Interviewer: The target is an RNase H type-1 domain-containing protein from Phenylobacterium: MSKTTRIWTQSSYHPAFKCGGWAYVRDDASGVSGQAGGDRYTTPVRMALTGLITALKEAPKGAVAIHTDNAEVVRVGAMLAKGLQPQGDEAPEDDLDLWAQLAAALPGRPATFARSGPDPKTPNAFAGAWADLARDKANAKGVFSSAIPKPNLAKVAGL

The starting nanobody, numbered sequentially along its chain, is: DVQLVESGGGLVHPGGSLRLSCAASGRTSSIKTMGWFRQAPGKDREFVAAILWSIDTTYYADSVQGRFTISRDNDKNSVYLQMNSLKPEDTAVYYCAAVTRDRTSRRTSFWAYWGRGTQVTVSS

A model of the two together, with the target as the first chain:
């Protein structure tokens, strides 16, 4: 019987430069891990999706509780987790490539979605700070992703 | 600029097949995604299929999934739409579209380049 994996994702976006960052903290049976990454010429939804997809790809099988800063990811993600496809005006019109990747990452796992921002009582504050740093790094250096170092992860609050 | 030319449209009976082609010319090295839209009389132009060139990943509208296949020619900056099990509801003008981003969207405003269209008619 597996422990429920818990994922906190945050994104960051600079509208003037159209650069963004994402970061997650994941707590699972193997312990706490995290990644951050960023991109140029992106959107808030793309950063939120990229971070979540990355966190899920390496997650163990079994139930997952997802906290994300993006309302559309919560709404559509919850439908996808139930095997439903959004229809008509509720279907995403953009980023179909990433929505398909999210949909492929959810089968076979009970998933819950909650919208949350960077609250210092949860891992979201840590993820938010790393998303901001990743946005600025991507603005300077372009697309990237990297693991968050273990010493930094040891300081995550709210686990 | 990029120019797109569709061909292969025509009249076909229900259950039949047709293959559409779209040739891209001009500044084609910047193209990252190509796709197909269609517009039936009295309706808005709607997304049919797309292919991302970097990873050969394909996307389809629900109404055509399993019946239509988008593909590309590695050497010719061309995309194809193989349309099988055609229905009267598939009757439309089919448009090729392209964009310089490695992304895809159902919104017509997302797509930078458009062909002039080719007519597909499915009737008894």
């Amino acid at each position: 019987m597996s422990k429920t994996t818990r994922i906190w994702t945050q994104s960051s976006y600079h509208p003037a430069f159209k650069c963004g960052g994402w970061a997650y903290v994941r707590d699972d049976a193997s312990g706490v891990s995290g990644q951050a990454g960023g991109d140029r010429y992106t959107t808030p939804v793309r950063m939120a999706l990229t971070g979540l997809i990355t966190a899920l790809k390496e997650a163990p099988k079994g139930a997952v509780a997802i906290h994300t800063d993006n309302a559309e990811v919560v709404r559509v993600g919850a439908m996808l987790a139930k095997g439903l496809q959004p229809q008509g005006d509720e279907a995403p019109e953009d980023d179909l490539d990433l929505w398909a990747q999210l949909a492929a990452a959810l089968p076979g796992r009970p998933a819950t979605f909650a919208r949350s921002g960077p609250d210092p009582k949860t891992p979201n504050a840590f993820a938010g700070a790393w998303a901001d740093l990743a946005r600025d790094k991507a603005n300077a250096k372009g697309v990237f992703s990297s693991a968050i170092p273990k010493p930094n992860l040891a300081k995550v609050a709210g686990l | 600029d990029v120019q797109l030319v569709e061909s292969g449209g025509g009249l076909v009976h229900p259950g039949g097949s047709l293959r559409l082609s779209c040739a891209a010319s001009g500044r084609t090295s910047s193209i990252k995604t190509m796709g197909w839209f269609r517009q039936a009389p009295g309706k808005d132009r709607e997304f049919v299929a797309a292919i991302l060139w970097s990873i050969d990943t394909t996307y389809y509208a629900d109404s055509v999934q399993g019946r239509f296949t988008i593909s590309r020619d590695n050497d010719k900056n061309s995309v194809y739409l193989q349309m099988n099990s055609l229905k009267p509801e598939d009757t439309a003008v089919y448009y090729c579209a392209a964009v310089t981003r490695d992304r895809t969207s159902r919104r017509t405003s997302f797509w930078a380049y458009w062909g002039r269209g080719t007519q597909v008619t499915v009737s008894s």

Designer: All structures and binding effects here are computed estimates that would need confirming by experiment.

Interviewer: The binder's R107, in CDR3, lies against the target's E93 and D94 and forms a salt bridge with D94. Does R107->S strengthen binding?

Designer: No, predicted binding weakens, and no reliable pose emerges. Serine probably lacks the reach and charge to engage this acidic loop.

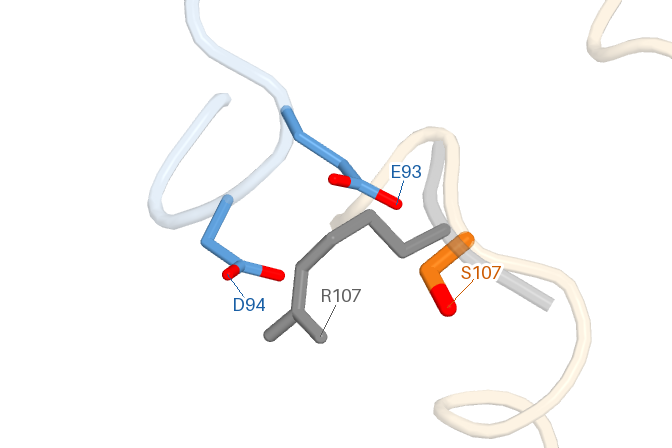
R107->S beside E93 and D94, with the old side chain gray, the new one orange and target residues blue. The close-ups each come from a single predicted structure, whose polar contacts are dashed; the discussion ignores those that don't recur across predictions.

Interviewer: Is complex formation favoured by R107->H, at that same salt bridge?

Designer: Disfavoured in the prediction, again without a dependable pose. Histidine is shorter than arginine and mostly neutral, so likely a poor partner for D94.

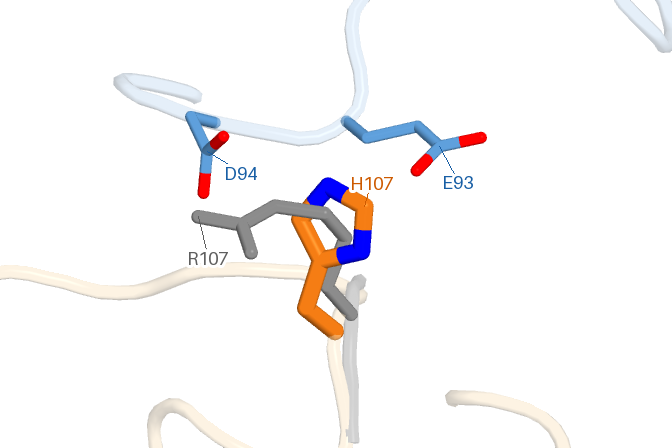
R107->H with the target's E93 and D94.

Interviewer: The binder's S105, in CDR3, touches the target's D94 and hydrogen-bonds to it and to the E93 backbone. Where does S105->Q stand?

Designer: Behind the starting sequence in predicted binding, with its placement uncertain. Glutamine can hydrogen-bond too, but may be too long for this spot.

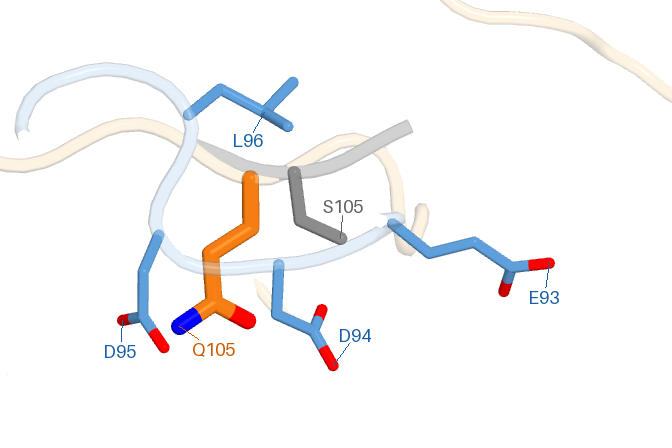
S105->Q with target residues E93 to L96.

Interviewer: Also in CDR3, R103 hydrogen-bonds to the target's Y41 backbone and rests against its R46. Does R103->G bring stronger binding?

Designer: Yes, stronger binding is predicted. Glycine only grazes the target's R46 and D97, while the binder's F47 loses contact with L96 and its R106 stops packing against E93. Relieving the repulsion between two arginines plausibly outweighs these losses and the missing hydrogen bond. This becomes the parent sequence, on which the next mutation is made.

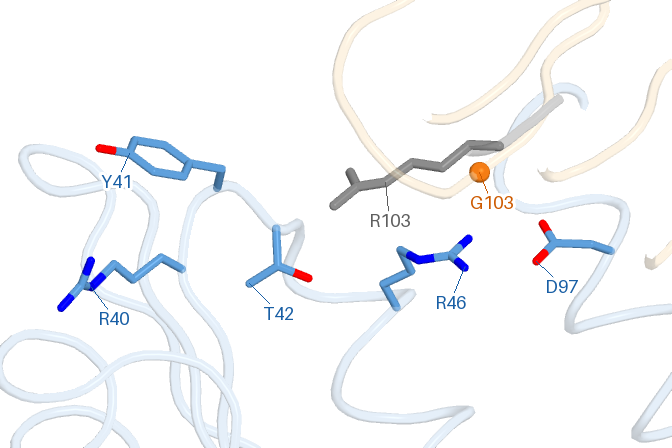
R103->G near the target's Y41, R46 and D97.

Interviewer: In CDR2, T57 just brushes the target's Q101. Is the complex favoured by T57->F?

Designer: Favoured, by the prediction. Phenylalanine lies against the target's D97, probably covering helix surface that threonine cannot reach. The parent sequence takes on this mutation.

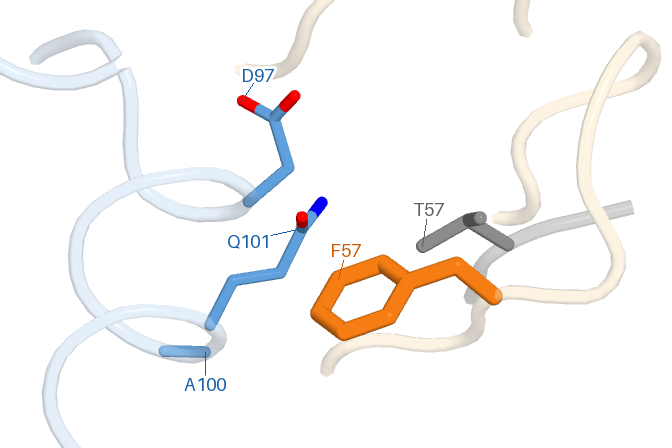
T57->F beside the target's D97, A100 and Q101.

Interviewer: With F57 now resting on D97, where does F57->H stand?

Designer: Far behind the parent sequence in predicted binding. Histidine makes only glancing contact with D97 and Q101, suggesting that the larger, more hydrophobic ring fits this helix better.

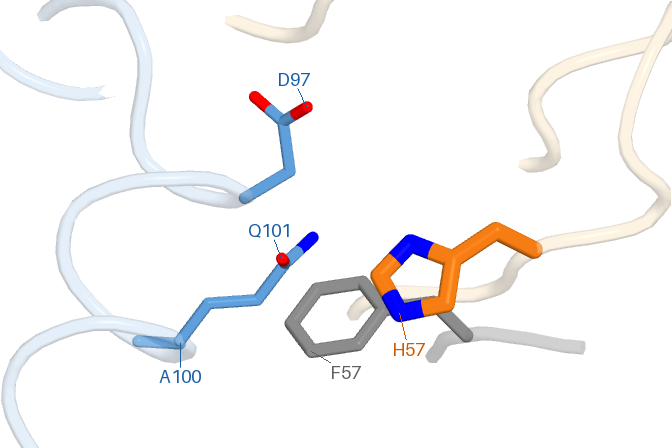
F57->H beside the target's D97, A100 and Q101.

Interviewer: The binder's D102, in CDR3, scarcely contacts the target's R46. Does D102->K tighten binding?

Designer: No; predicted binding roughly matches the parent sequence, so D102 stays. Lysine forms a salt bridge with the target's D39, but an exposed pair at the rim may gain little over contact with water.

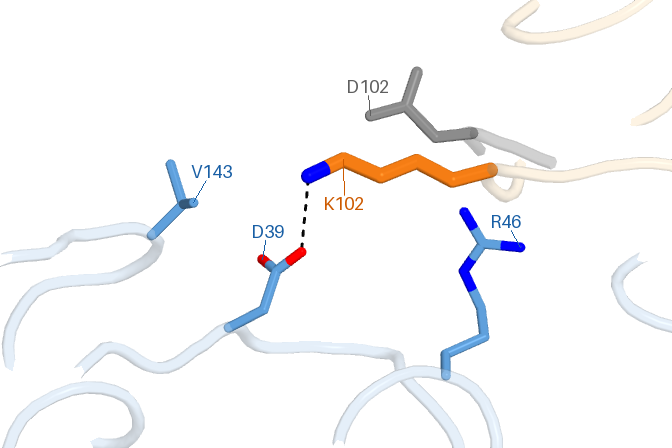
D102->K with the target's D39, R46 and V143.

Interviewer: R106, in CDR3, hydrogen-bonds to the target's P92 backbone, pairs backbone to backbone with E93 and leans on L96. Is the complex favoured or disfavoured by R106->K?

Designer: Neither; the prediction hardly moves, and arginine remains. Lysine keeps the E93 and L96 contacts, which may be the important ones. The P92 bond goes, as does packing of the binder's Y59 on the target's A100 and of its T104 on D97.

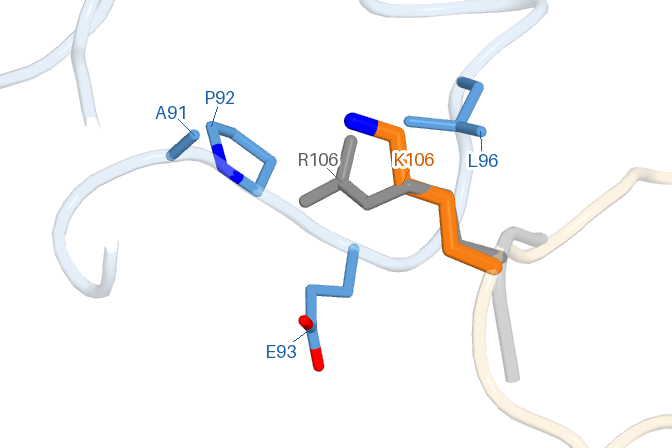
R106->K with the target's P92, E93 and L96.

Interviewer: Y59, in CDR2, sits against the target's L96 and A100. Where does Y59->E stand?

Designer: Far behind in the prediction, with no convincing pose. Glutamate replaces a ring on a nonpolar patch with a negative charge near several target carboxylates, and both changes probably hurt.

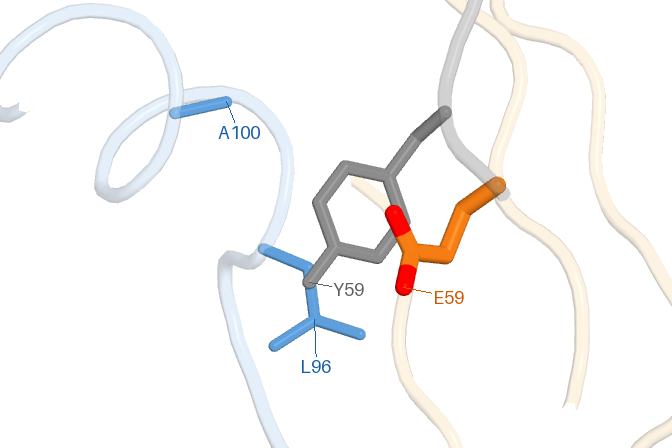
Y59->E with the target's L96 and A100.

Interviewer: Back at S105, with its hydrogen bonds to the target's E93 and D94, does S105->Y strengthen binding?

Designer: No, predicted binding weakens greatly, and the binder cannot be placed reliably. Together with glutamine, this suggests a tight space suited to serine's small hydroxyl side chain.

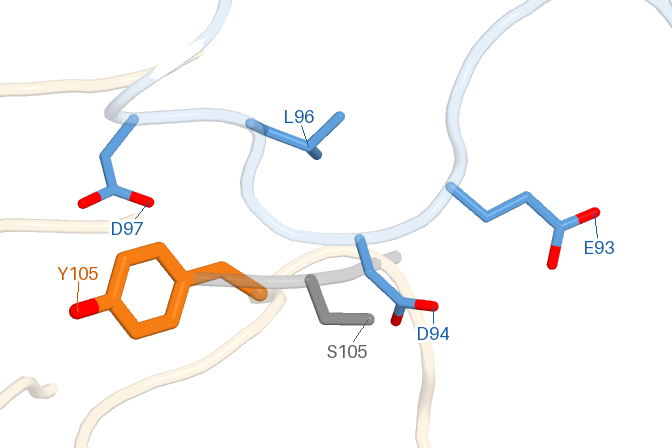
S105->Y laid onto the parent sequence's pose, with the target's E93, D94, L96 and D97.

Interviewer: Is complex formation favoured by D102->Y, where the aspartate only skims the target's R46?

Designer: Strongly disfavoured in the prediction. Tyrosine skims R46 too, so the contacts don't explain the drop. Losing the negative charge is unlikely to be the whole reason, since lysine is tolerated.

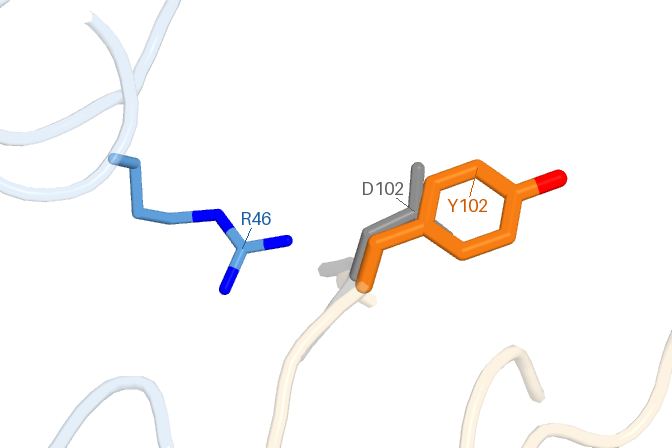
D102->Y beside the target's R46.

Interviewer: In the current parent sequence, R107 touches and forms salt bridges with both the target's E93 and D94. Where does R107->K stand?

Designer: Behind in predicted binding. Lysine still touches both but bridges only to D94. Alongside serine and histidine, this suggests that positive charge helps hold the pose and that arginine's broad, forked tip serves best.

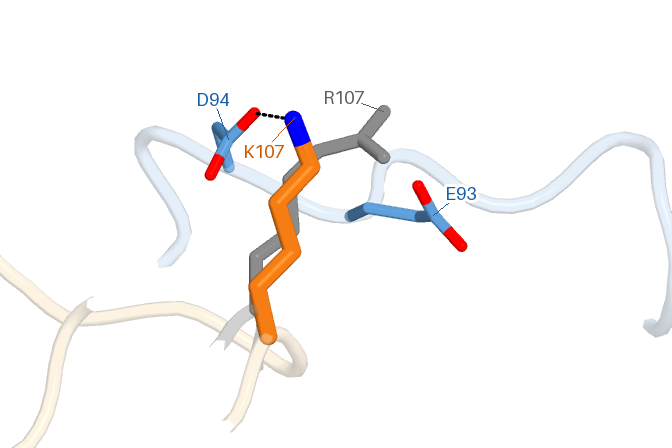
R107->K with the target's E93 and D94.

Interviewer: L52, in CDR2, rests on the target's D97. Does L52->F bring stronger binding?

Designer: No, binding is predicted to weaken. Phenylalanine still meets D97, but the binder's Y59 loses contact with the target's A100. The extra bulk may nudge neighbouring residues out of place.

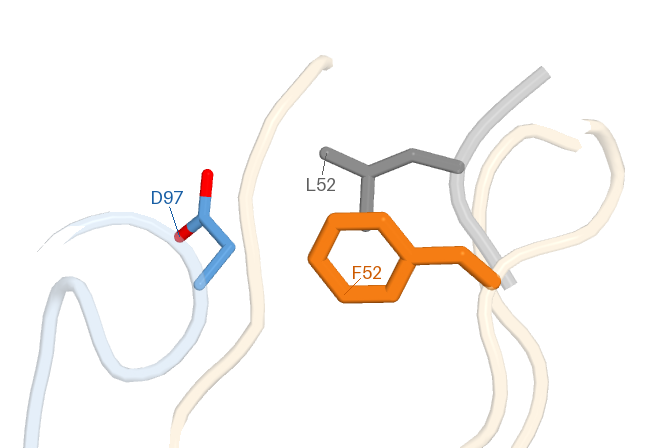
L52->F beside the target's D97.

Interviewer: T104, in CDR3, makes backbone hydrogen bonds with the target's D95, L96 and D97, and nestles against the latter two. Is the complex favoured by T104->I?

Designer: Strongly favoured in the prediction, so isoleucine joins the parent sequence. The contacts are the same and don't account for the gain by themselves. Isoleucine keeps threonine's branched shape while trading its hydroxyl for hydrocarbon, which plausibly fits more snugly against L96.

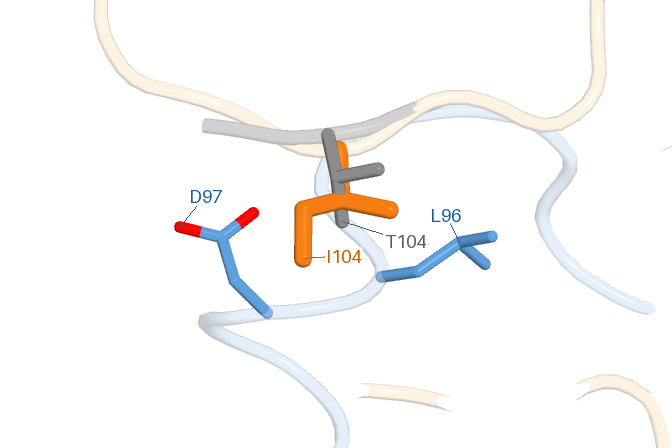
T104->I with the target's L96 and D97.

Interviewer: D102 still has only its faint contact with the target's R46. With I104 in place, where does D102->K stand?

Designer: About level with the parent sequence in predicted binding, and it is not kept. The salt bridge to the target's D39 appears again, so a new ion pair evidently need not bring a net gain.

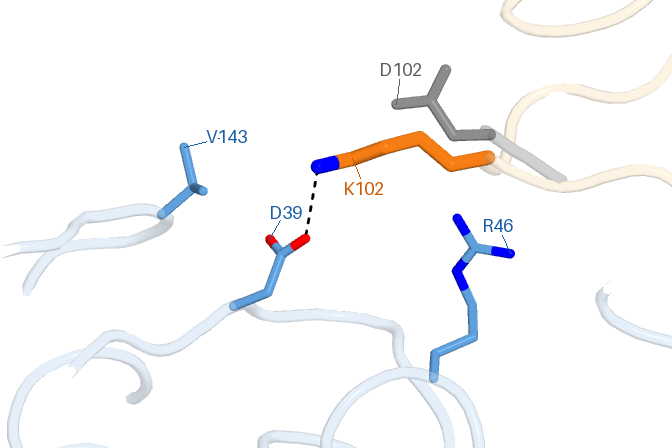
D102->K in the I104 background, with the target's D39, R46 and V143.

Interviewer: I104 holds those backbone bonds and lies against the target's L96 and D97. Does I104->Y strengthen binding?

Designer: No, predicted binding falls sharply, and no trustworthy pose is found. The site seems to reward a compact hydrophobic group, while a bulky ring may push the paired backbones apart.

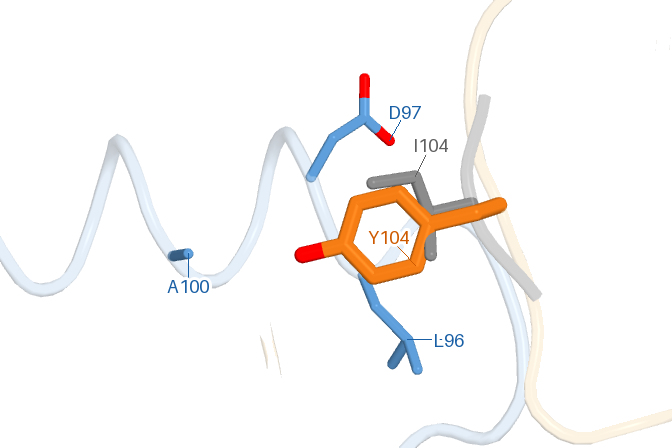
I104->Y with the target's L96, D97 and A100.

Interviewer: Which design comes out best overall?

Designer: The one carrying T57->F + R103->G + T104->I. It is predicted to bind far better than the start, with a confidently modelled interface in which F57 touches the target's D97, A100 and Q101.

Its sequence is: DVQLVESGGGLVHPGGSLRLSCAASGRTSSIKTMGWFRQAPGKDREFVAAILWSIDFTYYADSVQGRFTISRDNDKNSVYLQMNSLKPEDTAVYYCAAVTRDGISRRTSFWAYWGRGTQVTVSS

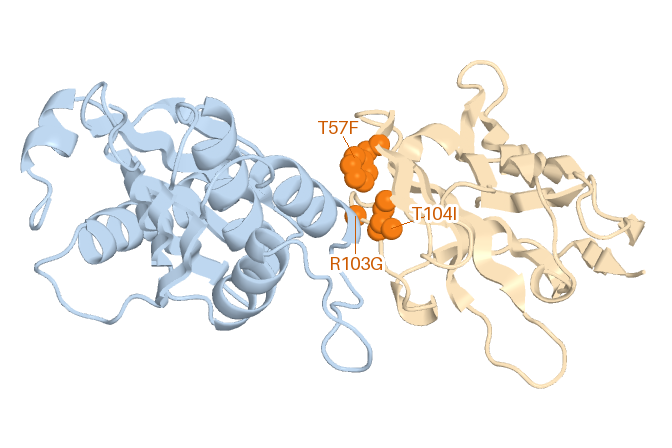
The final complex, with the target pale blue, the binder pale orange and side chains that differ from the start as orange spheres.

Interviewer: What does this target want from a binder?

Designer: The predictions favour a CDR3 that follows the target's acidic loop, P92 to D95, into the helix at L96 and D97. Binder position 104 does best with a compact, branched hydrophobic side chain, 105 with a small serine that hydrogen-bonds to D94, and 107 with arginine against E93 and D94. Position 106 contributes a backbone bond and accepts either arginine or lysine.

In CDR2, they favour leucine at 52, phenylalanine at 57 and tyrosine at 59, together covering the target's helix at L96, D97, A100 and Q101.

They disfavour arginine at binder position 103, next to the target's R46, where glycine does better. They also argue against enlarging 52 or 105, and against tyrosine at 102 or 104, histidine at 57 and glutamate at 59. Reaching for the target's D39 with a lysine brings no predicted benefit.